The target is muconolactone delta-isomerase from Actinomycetes.

Target sequence: MRFHVRMDVHLPPDLDPQTRDDLITTEKAYSQDLQRAGKWPHIWRIVGEYANFSVLDVESNDELHQILSALPLFPYMKIHVTPLATHPSDVNASP

Starting nanobody, numbered sequentially along its chain: EVQLVESGGGLVQAGGSLRLSCAASGSIGRIIVSRWYRQAPGKQRELVASIYPGGTTLYVDSVKGRFTISRDNAENTLYLQMNSLKPEDTAVYYCWDRYRLPGYKDYWGQGTQVTVSS

Backbone model:
């Protein structure tokens, strides 16, 4: 099942800098592992924002929620999820 | 510097179990992430499992439900419990750690052979 996910990050300005840096490096490692596992096939920087557009490919809504909730930066995120289906005009979907 | 040493590999029959260990020694900083990788003959090294601070784990689909990654932070030791082993699990298994030192540094173990016979 594929989901478009927008993640907007709003770090507190008073967050301890070492804690912030550890959260960021841990989040990067976690997202890269999910990408290598085929669960997170696409991630793009939204130009000019501390935000991303992503596509996740998972087995269920529960799996998606577990992945998102385990993000180190989850407490500082606004997340918008749009479920996706196969479009009949996709050249890879046509028999 | 950090040194990682794997152990617990060997020959096992299909359906059997093995427990891999990876002991870390040296000037150890704060652990950021630990991983197990494997490399079968003629193939690229691939991720098997990861564990993060707080205990979050991630597995590739081919090992989900059969393998369990864990870490003993007091012993600085990473584990991989491998159950219901299949011949396709035959590979050299490598541990990998990222530590916070001045900066961040990644370390690899030398690998341990796992061979699963049919």
């Amino acid at each position: 099942m594929r989901f478009h996910v927008r993640m907007d990050v709003h770090l507190p300005p008073d967050l301890d800098p070492q804690t912030r840096d550890d959260l960021i490096t841990t989040e990067k490692a976690y997202s890269q592992d999910l990408q290598r596992a085929g669960k997170w096939p696409h991630i793009w920087r939204i130009v000019g924002e501390y935000a991303n557009f992503s596509v996740l490919d998972v087995e269920s809504n529960d799996e998606l929620h577990q992945i998102l909730s385990a993000l180190p930066l989850f407490p500082y995120m606004k997340i918008h999820v749009t479920p996706l289906a196969t479009h009949p005009s996709d050249v890879n979907a046509s028999p | 510097e950090v040194q990682l040493v794997e152990s617990g590999g060997g020959l096992v029959q299909a359906g059997g179990s093995l427990r891999l260990s990876c002991a870390a020694s040296g000037s150890i900083g704060r652990i950021i992430v630990s991983r197990w990788y494997r490399q079968a003959p003629g193939k690229q090294r691939e991720l098997v499992a990861s564990i993060y601070p707080g205990g979050t784990t991630l597995y590739v689909d081919s090992v989900k439900g059969r393998f369990t990654i864990s870490r003993d932070n007091a012993e600085n030791t990473l584990y991989l419990q491998m159950n219901s082993l299949k011949p396709e699990d035959t590979a050299v298994y490598y541990c990998w750690d990222r530590y916070r030192l001045p900066g961040y540094k990644d370390y690899w173990g030398q690998g341990t052979q796992v061979t699963v016979s049919s």

All structures and binding effects described here are computed predictions, and none has been measured.

## Variant 1

Problem: How does the nanobody fare with R35H + Y52H, which places histidines in its CDR1 and CDR2 loops?

Solution: It scores below the starting design, which remains the reference. Binder R35 forms a salt bridge with target D33, while Y52 hydrogen-bonds to that aspartate and lies against target T26, A29 and Y30. The variant has no reliable pose, but histidine, shorter and mostly neutral, probably replaces these interactions poorly.

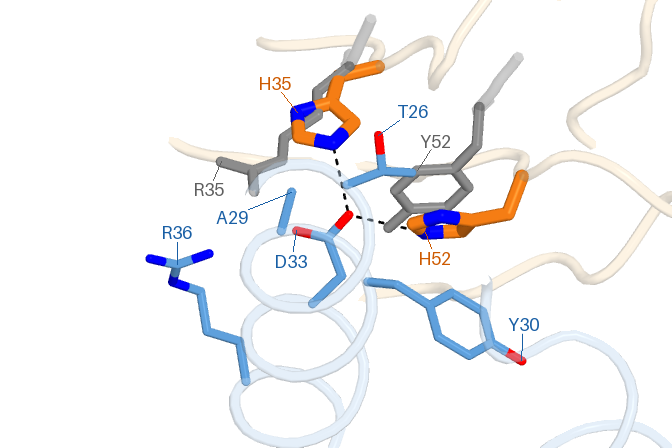
R35H + Y52H near target T26, A29, Y30, D33 and R36, with old side chains gray, new ones orange and target residues blue. In every panel, a dashed line is a polar contact in that particular model; only those that persist from model to model count as bonds in the text.

## Variant 2

Problem: What follows from V33L + T56K + Y104D, one mutation in each CDR?

Solution: The variant scores below the reference and cannot be placed with confidence. Binder V33 and T56 only graze the target, whereas Y104 hydrogen-bonds to target D22 and rests on T25. Replacing that ring with a negative charge near D22 is a likely cost.

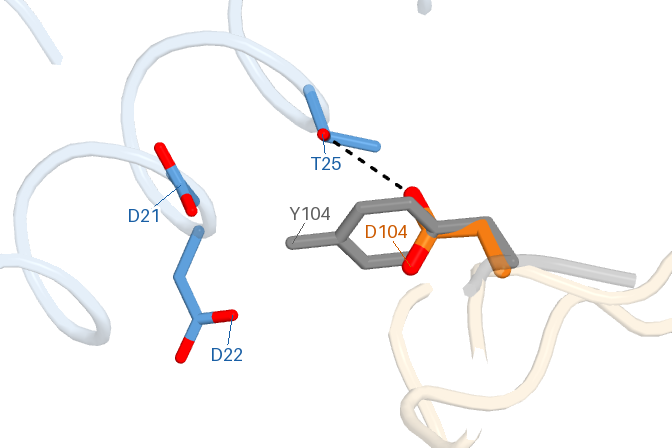
Y104D beside target D21, D22 and T25.

## Variant 3

Problem: S50H + T56I enlarges two small hydroxyl residues in CDR2. Does that help or hurt?

Solution: This pair scores below the reference. Binder S50 hydrogen-bonds to target D33, and T56 brushes target Y30 and A70. The new pose is uncertain, but histidine may be too bulky where serine fits beside the aspartate.

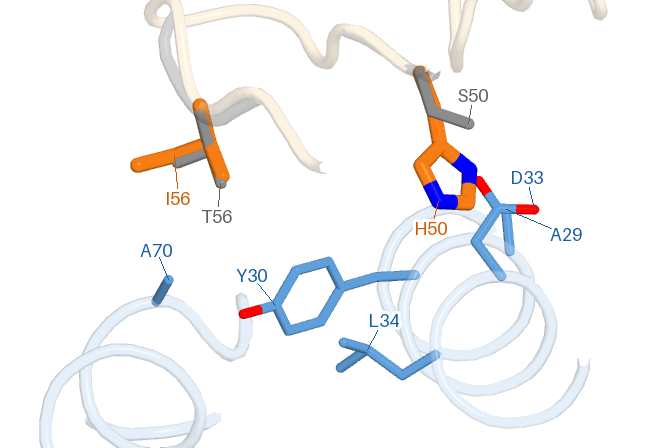
S50H + T56I overlaid on the reference pose, near target Y30, D33 and A70.

## Variant 4

Problem: How does CDR1 respond to gaining an acid and losing a base through V33D + R35G?

Solution: The result scores below the reference, with no dependable pose. Glycine cannot supply binder R35's salt bridge to target D33, and the new aspartate replaces a valine that skims target A29. Both changes make the binder more negative, which plausibly suits this acidic patch poorly.

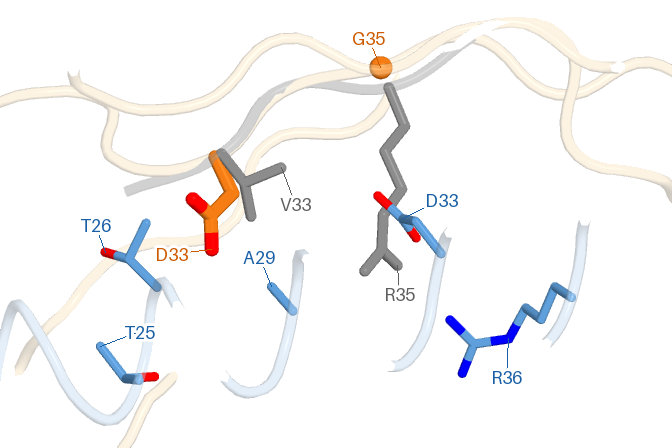
V33D + R35G overlaid on the reference pose, near target A29, D33 and R36.

## Variant 5

Problem: What happens when I32Q + R100S puts neutral polar residues into CDR1 and CDR3?

Solution: The design scores below the reference. Binder I32 sits against target D22 and T26, while R100 hydrogen-bonds to target Q18 and forms a salt bridge with D22. No clear pose emerges, perhaps because glutamine offers less nonpolar surface and serine lacks arginine's reach and charge.

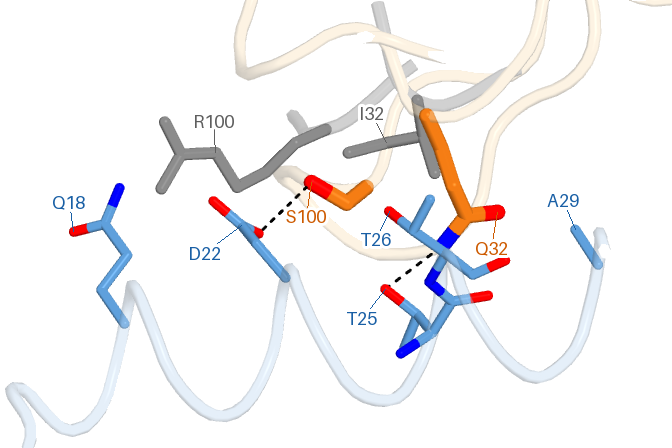
I32Q + R100S near target Q18, D22 and T26.

## Variant 6

Problem: R98N + R100T replaces both CDR3 arginines. Where does it score?

Solution: It scores below the reference, and its placement is unresolved. Binder R98 makes only glancing contact with target T25 and A29, so losing the salt bridge from R100 to target D22 seems the likelier cause.

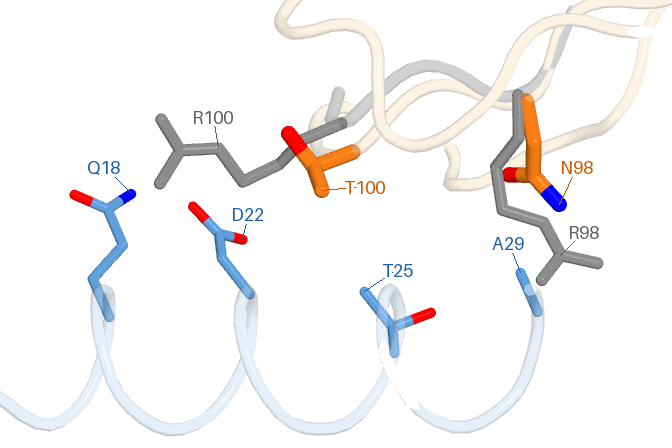
R98N + R100T overlaid on the reference pose, near target Q18, D22, T25 and A29.

## Variant 7

Problem: What is the effect of R30I + L58I, which brings isoleucine into CDR1 and CDR2?

Solution: The variant scores far above the reference and replaces it. Binder position 30 gives up its salt bridge to target D22 and has no lasting contact. I58 keeps leucine's packing against target D33 and L34 and adds Y30. Elsewhere, binder L47 gains contact with target R36, and Y52 gains hydrogen bonds to the backbone of target A29 and Y30. Isoleucine's different branching may seat the binder more snugly on the helix, though either mutation could be responsible.

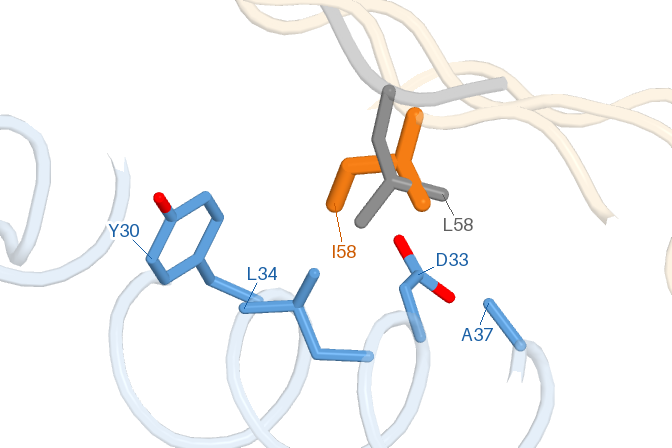
L58I beside target Y30, D33, L34 and A37.

## Variant 8

Problem: With R30I + L58I carried forward, what does swapping two CDR2 residues through Y52T + T56Y do?

Solution: The swap scores far below the reference and yields no trustworthy pose. Threonine is probably too short to cover target T26, A29 and Y30 and reach D33 as binder Y52 does. A tyrosine at peripheral position 56 evidently does not compensate.

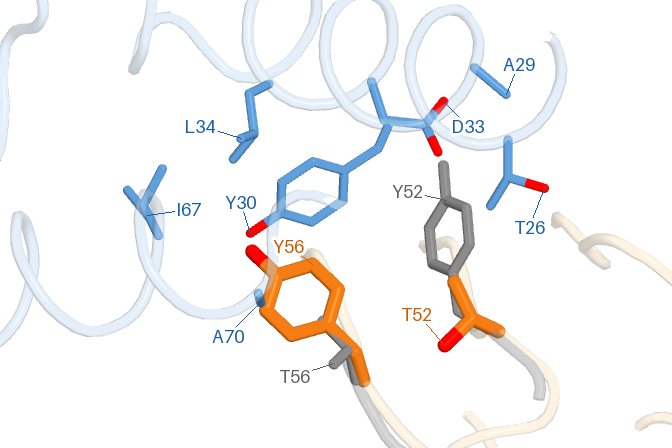
Y52T + T56Y overlaid on the reference pose, near target T26, A29, Y30, D33 and A70.

## Variant 9

Problem: I32W + Y59S + Y104L adds an aromatic side chain to CDR1 and removes one each from CDR2 and CDR3. How does it compare?

Solution: It scores far below the reference. Binder Y104 lies along target D21, D22 and T25, hydrogen-bonding to Q18, D22 and the nearby backbone, which a leucine side chain cannot do. Tryptophan may also crowd target T26, where binder I32 rests, while Y59 only skims target A37. Without a settled pose, these costs remain inferences.

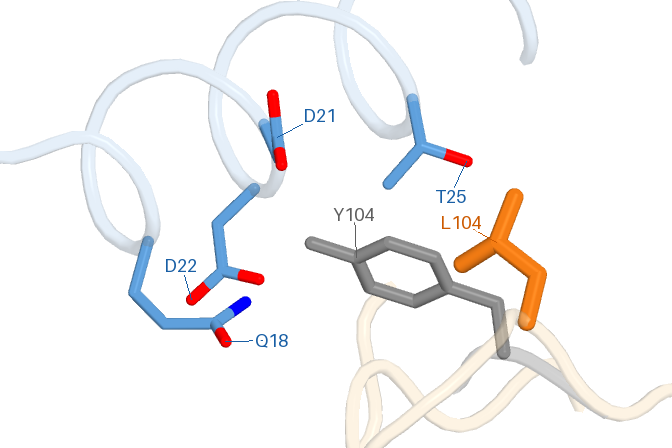
Y104L overlaid on the reference pose, near target Q18, D21, D22 and T25.

## Variant 10

Problem: What comes of I32R + Y52G, adding a charge in CDR1 and deleting a side chain in CDR2?

Solution: The score falls far below the reference's, and the binder has no convincing placement. Glycine removes the ring and hydroxyl that span target T26 to D33, probably leaving a gap. Arginine may also be an awkward substitute for binder I32's compact contact with target T26.

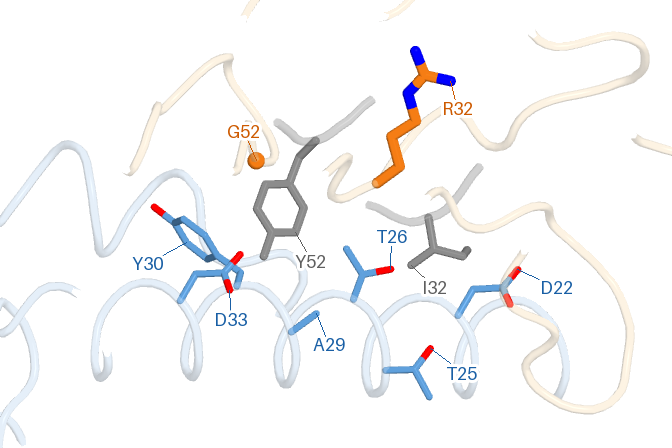
I32R + Y52G near target D22, T26, A29, Y30 and D33.

## Variant 11

Problem: How does the binder take T56L + R98G, in CDR2 and CDR3?

Solution: This variant scores far below the reference, with an uncertain pose. In the reference, binder R98 hydrogen-bonds to target T25, and T56 lightly meets target Y30 and A70. Such modest contacts hardly explain the size of the drop, though glycine might loosen CDR3.

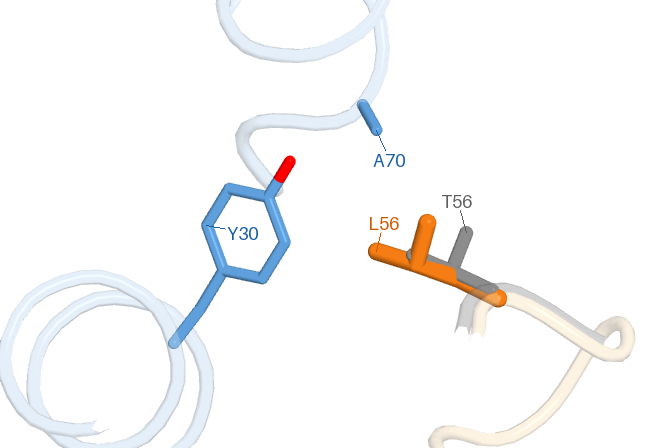
T56L overlaid on the reference pose, near target Y30 and A70.

## Variant 12

Problem: I58L + Y104F restores the original CDR2 leucine and removes a CDR3 hydroxyl. What is the result?

Solution: The design scores far below the reference and is modelled in a different pose. Binder L58 has no stable contact, where I58 meets target Y30, D33 and L34, and F104 lies against target L23 and Y76. Tyrosine's hydrogen bonds around target Q18 and D22 may help fix the binder's orientation, although the reversal at 58 could also contribute.

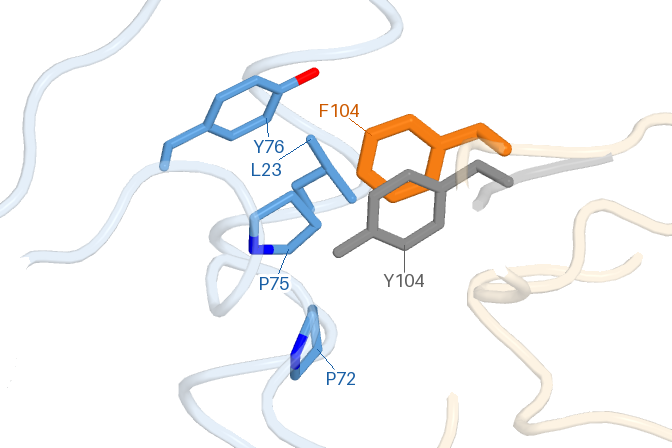
Y104F near target L23, P72, P75 and Y76, with the old binder overlaid on the new pose.

## Variant 13

Problem: What if CDR2 gains a tyrosine and CDR3 loses one, through I58Y + Y104L?

Solution: The combination scores far below the reference and cannot be reliably positioned. Leucine again lacks the hydroxyl that binder Y104 offers target Q18 and D22. Tyrosine may also be too large for the place binder I58 occupies among target Y30, D33 and L34.

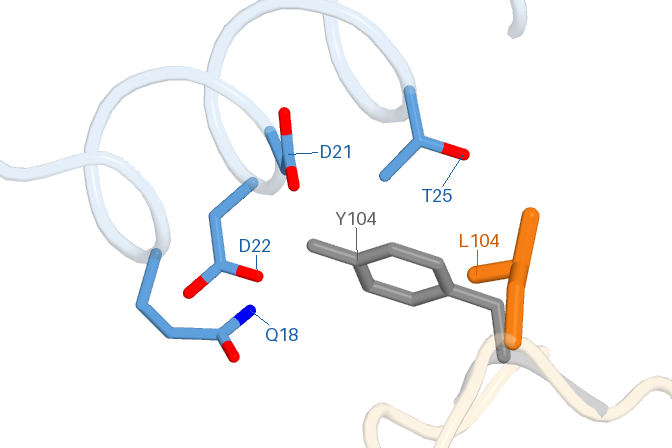
Y104L overlaid on the reference pose, beside target Q18, D21, D22 and T25.

## Variant 14

Problem: I32L + Y59H + R100K puts a related side chain into each CDR. How does it score?

Solution: It scores far below the reference, without a clear pose. Lysine keeps the charge but lacks the flat guanidinium group of binder R100, which lies against target Q18 and pairs with D22. Leucine alters the shape facing target T26, and position 59 has only a faint contact with target A37 to lose. Shape may therefore matter even when charge and hydrophobicity are preserved.

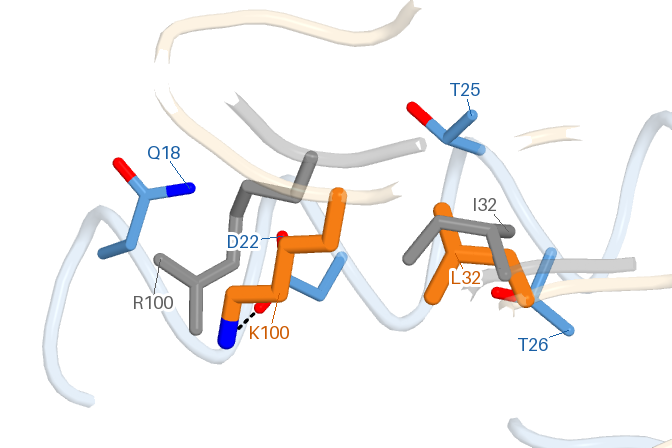
I32L + R100K near target Q18, D22, T25 and T26.

## Variant 15

Problem: What does G54N + P102D do by replacing a CDR2 glycine and a CDR3 proline?

Solution: It scores above the reference, and both mutations are carried forward. Neither original residue contacts the target consistently. Afterwards, binder N54 just reaches target A70, D102 still has no regular partner, and framework D61 loses its salt bridge to target K39. The contacts do not explain the gain, which might reflect loop conformation.

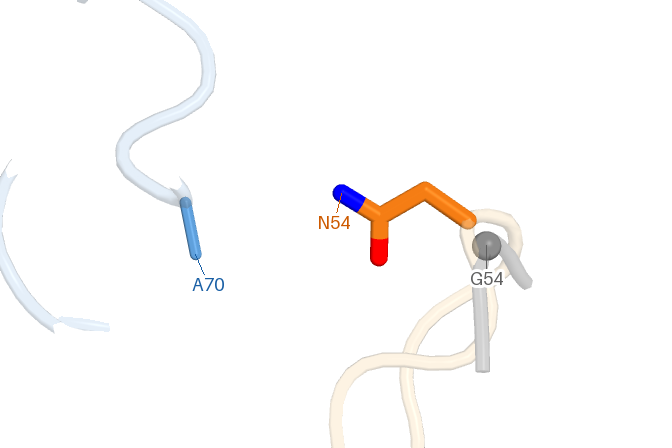
G54N beside target A70.

## Variant 16

Problem: How does I28V + R98L + Y99L fare, trimming a CDR1 residue and placing two leucines in CDR3?

Solution: Scoring above the reference, it becomes the new one. Binder positions 28 and 99 have no persistent target contact before or after. R98 by now only grazes target T25 and A29, and L98 grazes T25 alone. Binder I32, however, gains packing against target T25, so the mutations may help indirectly by adjusting how the loops sit.

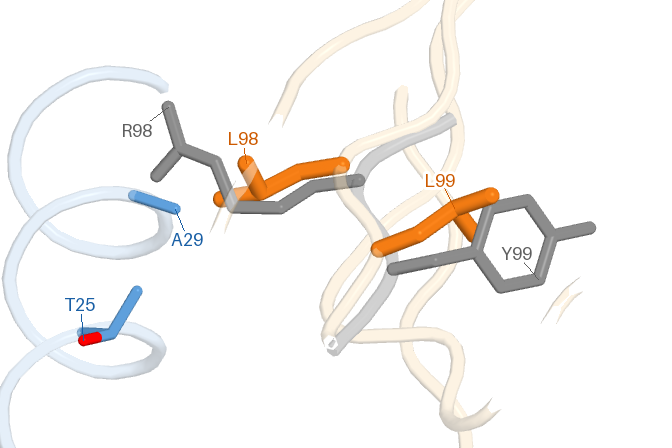
R98L + Y99L with target T25 and A29.

## Variant 17

Problem: I32V + Y104S shortens side chains in CDR1 and CDR3. What happens?

Solution: The variant scores far below the reference. Binder V32 preserves isoleucine's contacts with target T25 and T26. S104 merely brushes T25, losing tyrosine's packing and hydrogen bonds around target Q18, D21 and D22. This points toward Y104S and suggests that the hydroxyl needs a ring to carry it to the target.

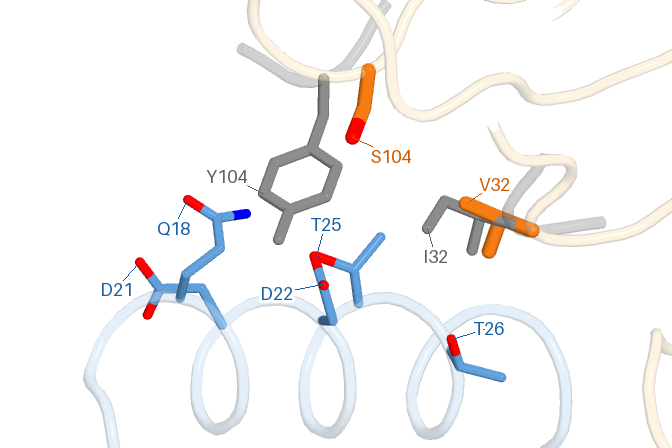
I32V + Y104S near target Q18, D21, D22, T25 and T26.

## Variant 18

Problem: Where does R35N + T56N + L98P score, with asparagines in CDR1 and CDR2 and a proline in CDR3?

Solution: Its score lands far below the reference's, and its pose is undetermined. Binder R35 forms a salt bridge with target D33 and hydrogen-bonds to the backbone of A29, a role that short, neutral asparagine is unlikely to fill. Binder T56 and L98 scarcely meet the target, though proline could distort CDR3.

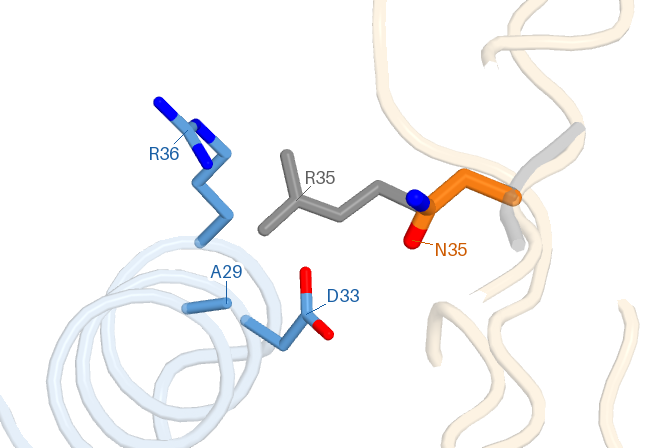
R35N overlaid on the reference pose, near target A29, D33 and R36.

## What the target wants

The best design is variant 16, which scores far above the start and has a confidently predicted interface. It carries I28V + R30I + G54N + L58I + R98L + Y99L + P102D.

Final sequence: EVQLVESGGGLVQAGGSLRLSCAASGSVGIIIVSRWYRQAPGKQRELVASIYPNGTTIYVDSVKGRFTISRDNAENTLYLQMNSLKPEDTAVYYCWDLLRLDGYKDYWGQGTQVTVSS

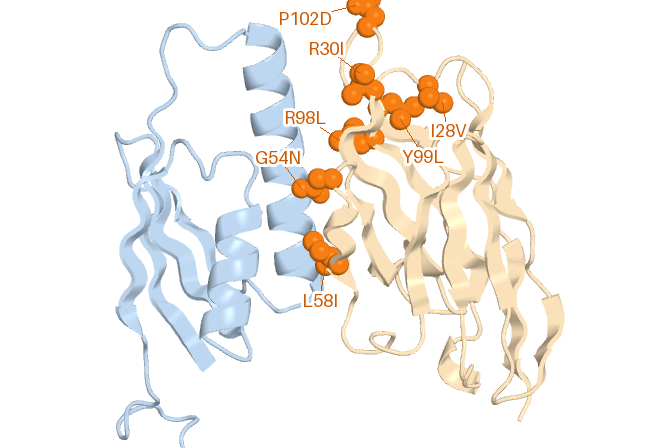
The final complex, with the target pale blue, the binder pale orange and side chains that differ from the start as orange spheres.

The predictions favor a binder that follows the target's helical surface from Q18 to A37 and engages two aspartates. Target D33 takes a salt bridge from binder R35 and hydrogen bonds from the small S50 and the aromatic Y52. Target D22 takes a similar arginine and tyrosine pairing from binder R100 and Y104. Both tyrosines supply a ring for packing as well as a hydroxyl.

Around these anchors, the models favor branched nonpolar side chains: binder I32 against target T25 and T26, and I58 against target Y30, D33 and L34. From the binder's framework, L47 covers target D33 and R36, and V60 meets target A37.

Because the mutations come in groups, each individual preference is an inference. Still, the predictions argue against shortening or neutralizing binder R35 and R100, stripping the ring or hydroxyl from the anchoring tyrosines, or adding bulk at 32, 50 and 58. The salt bridges from binder R30 and D61 appear dispensable. Most retained mutations lie at the rim or away from the target, so the favored approach is to preserve the anchors and adjust the packing and loops around them.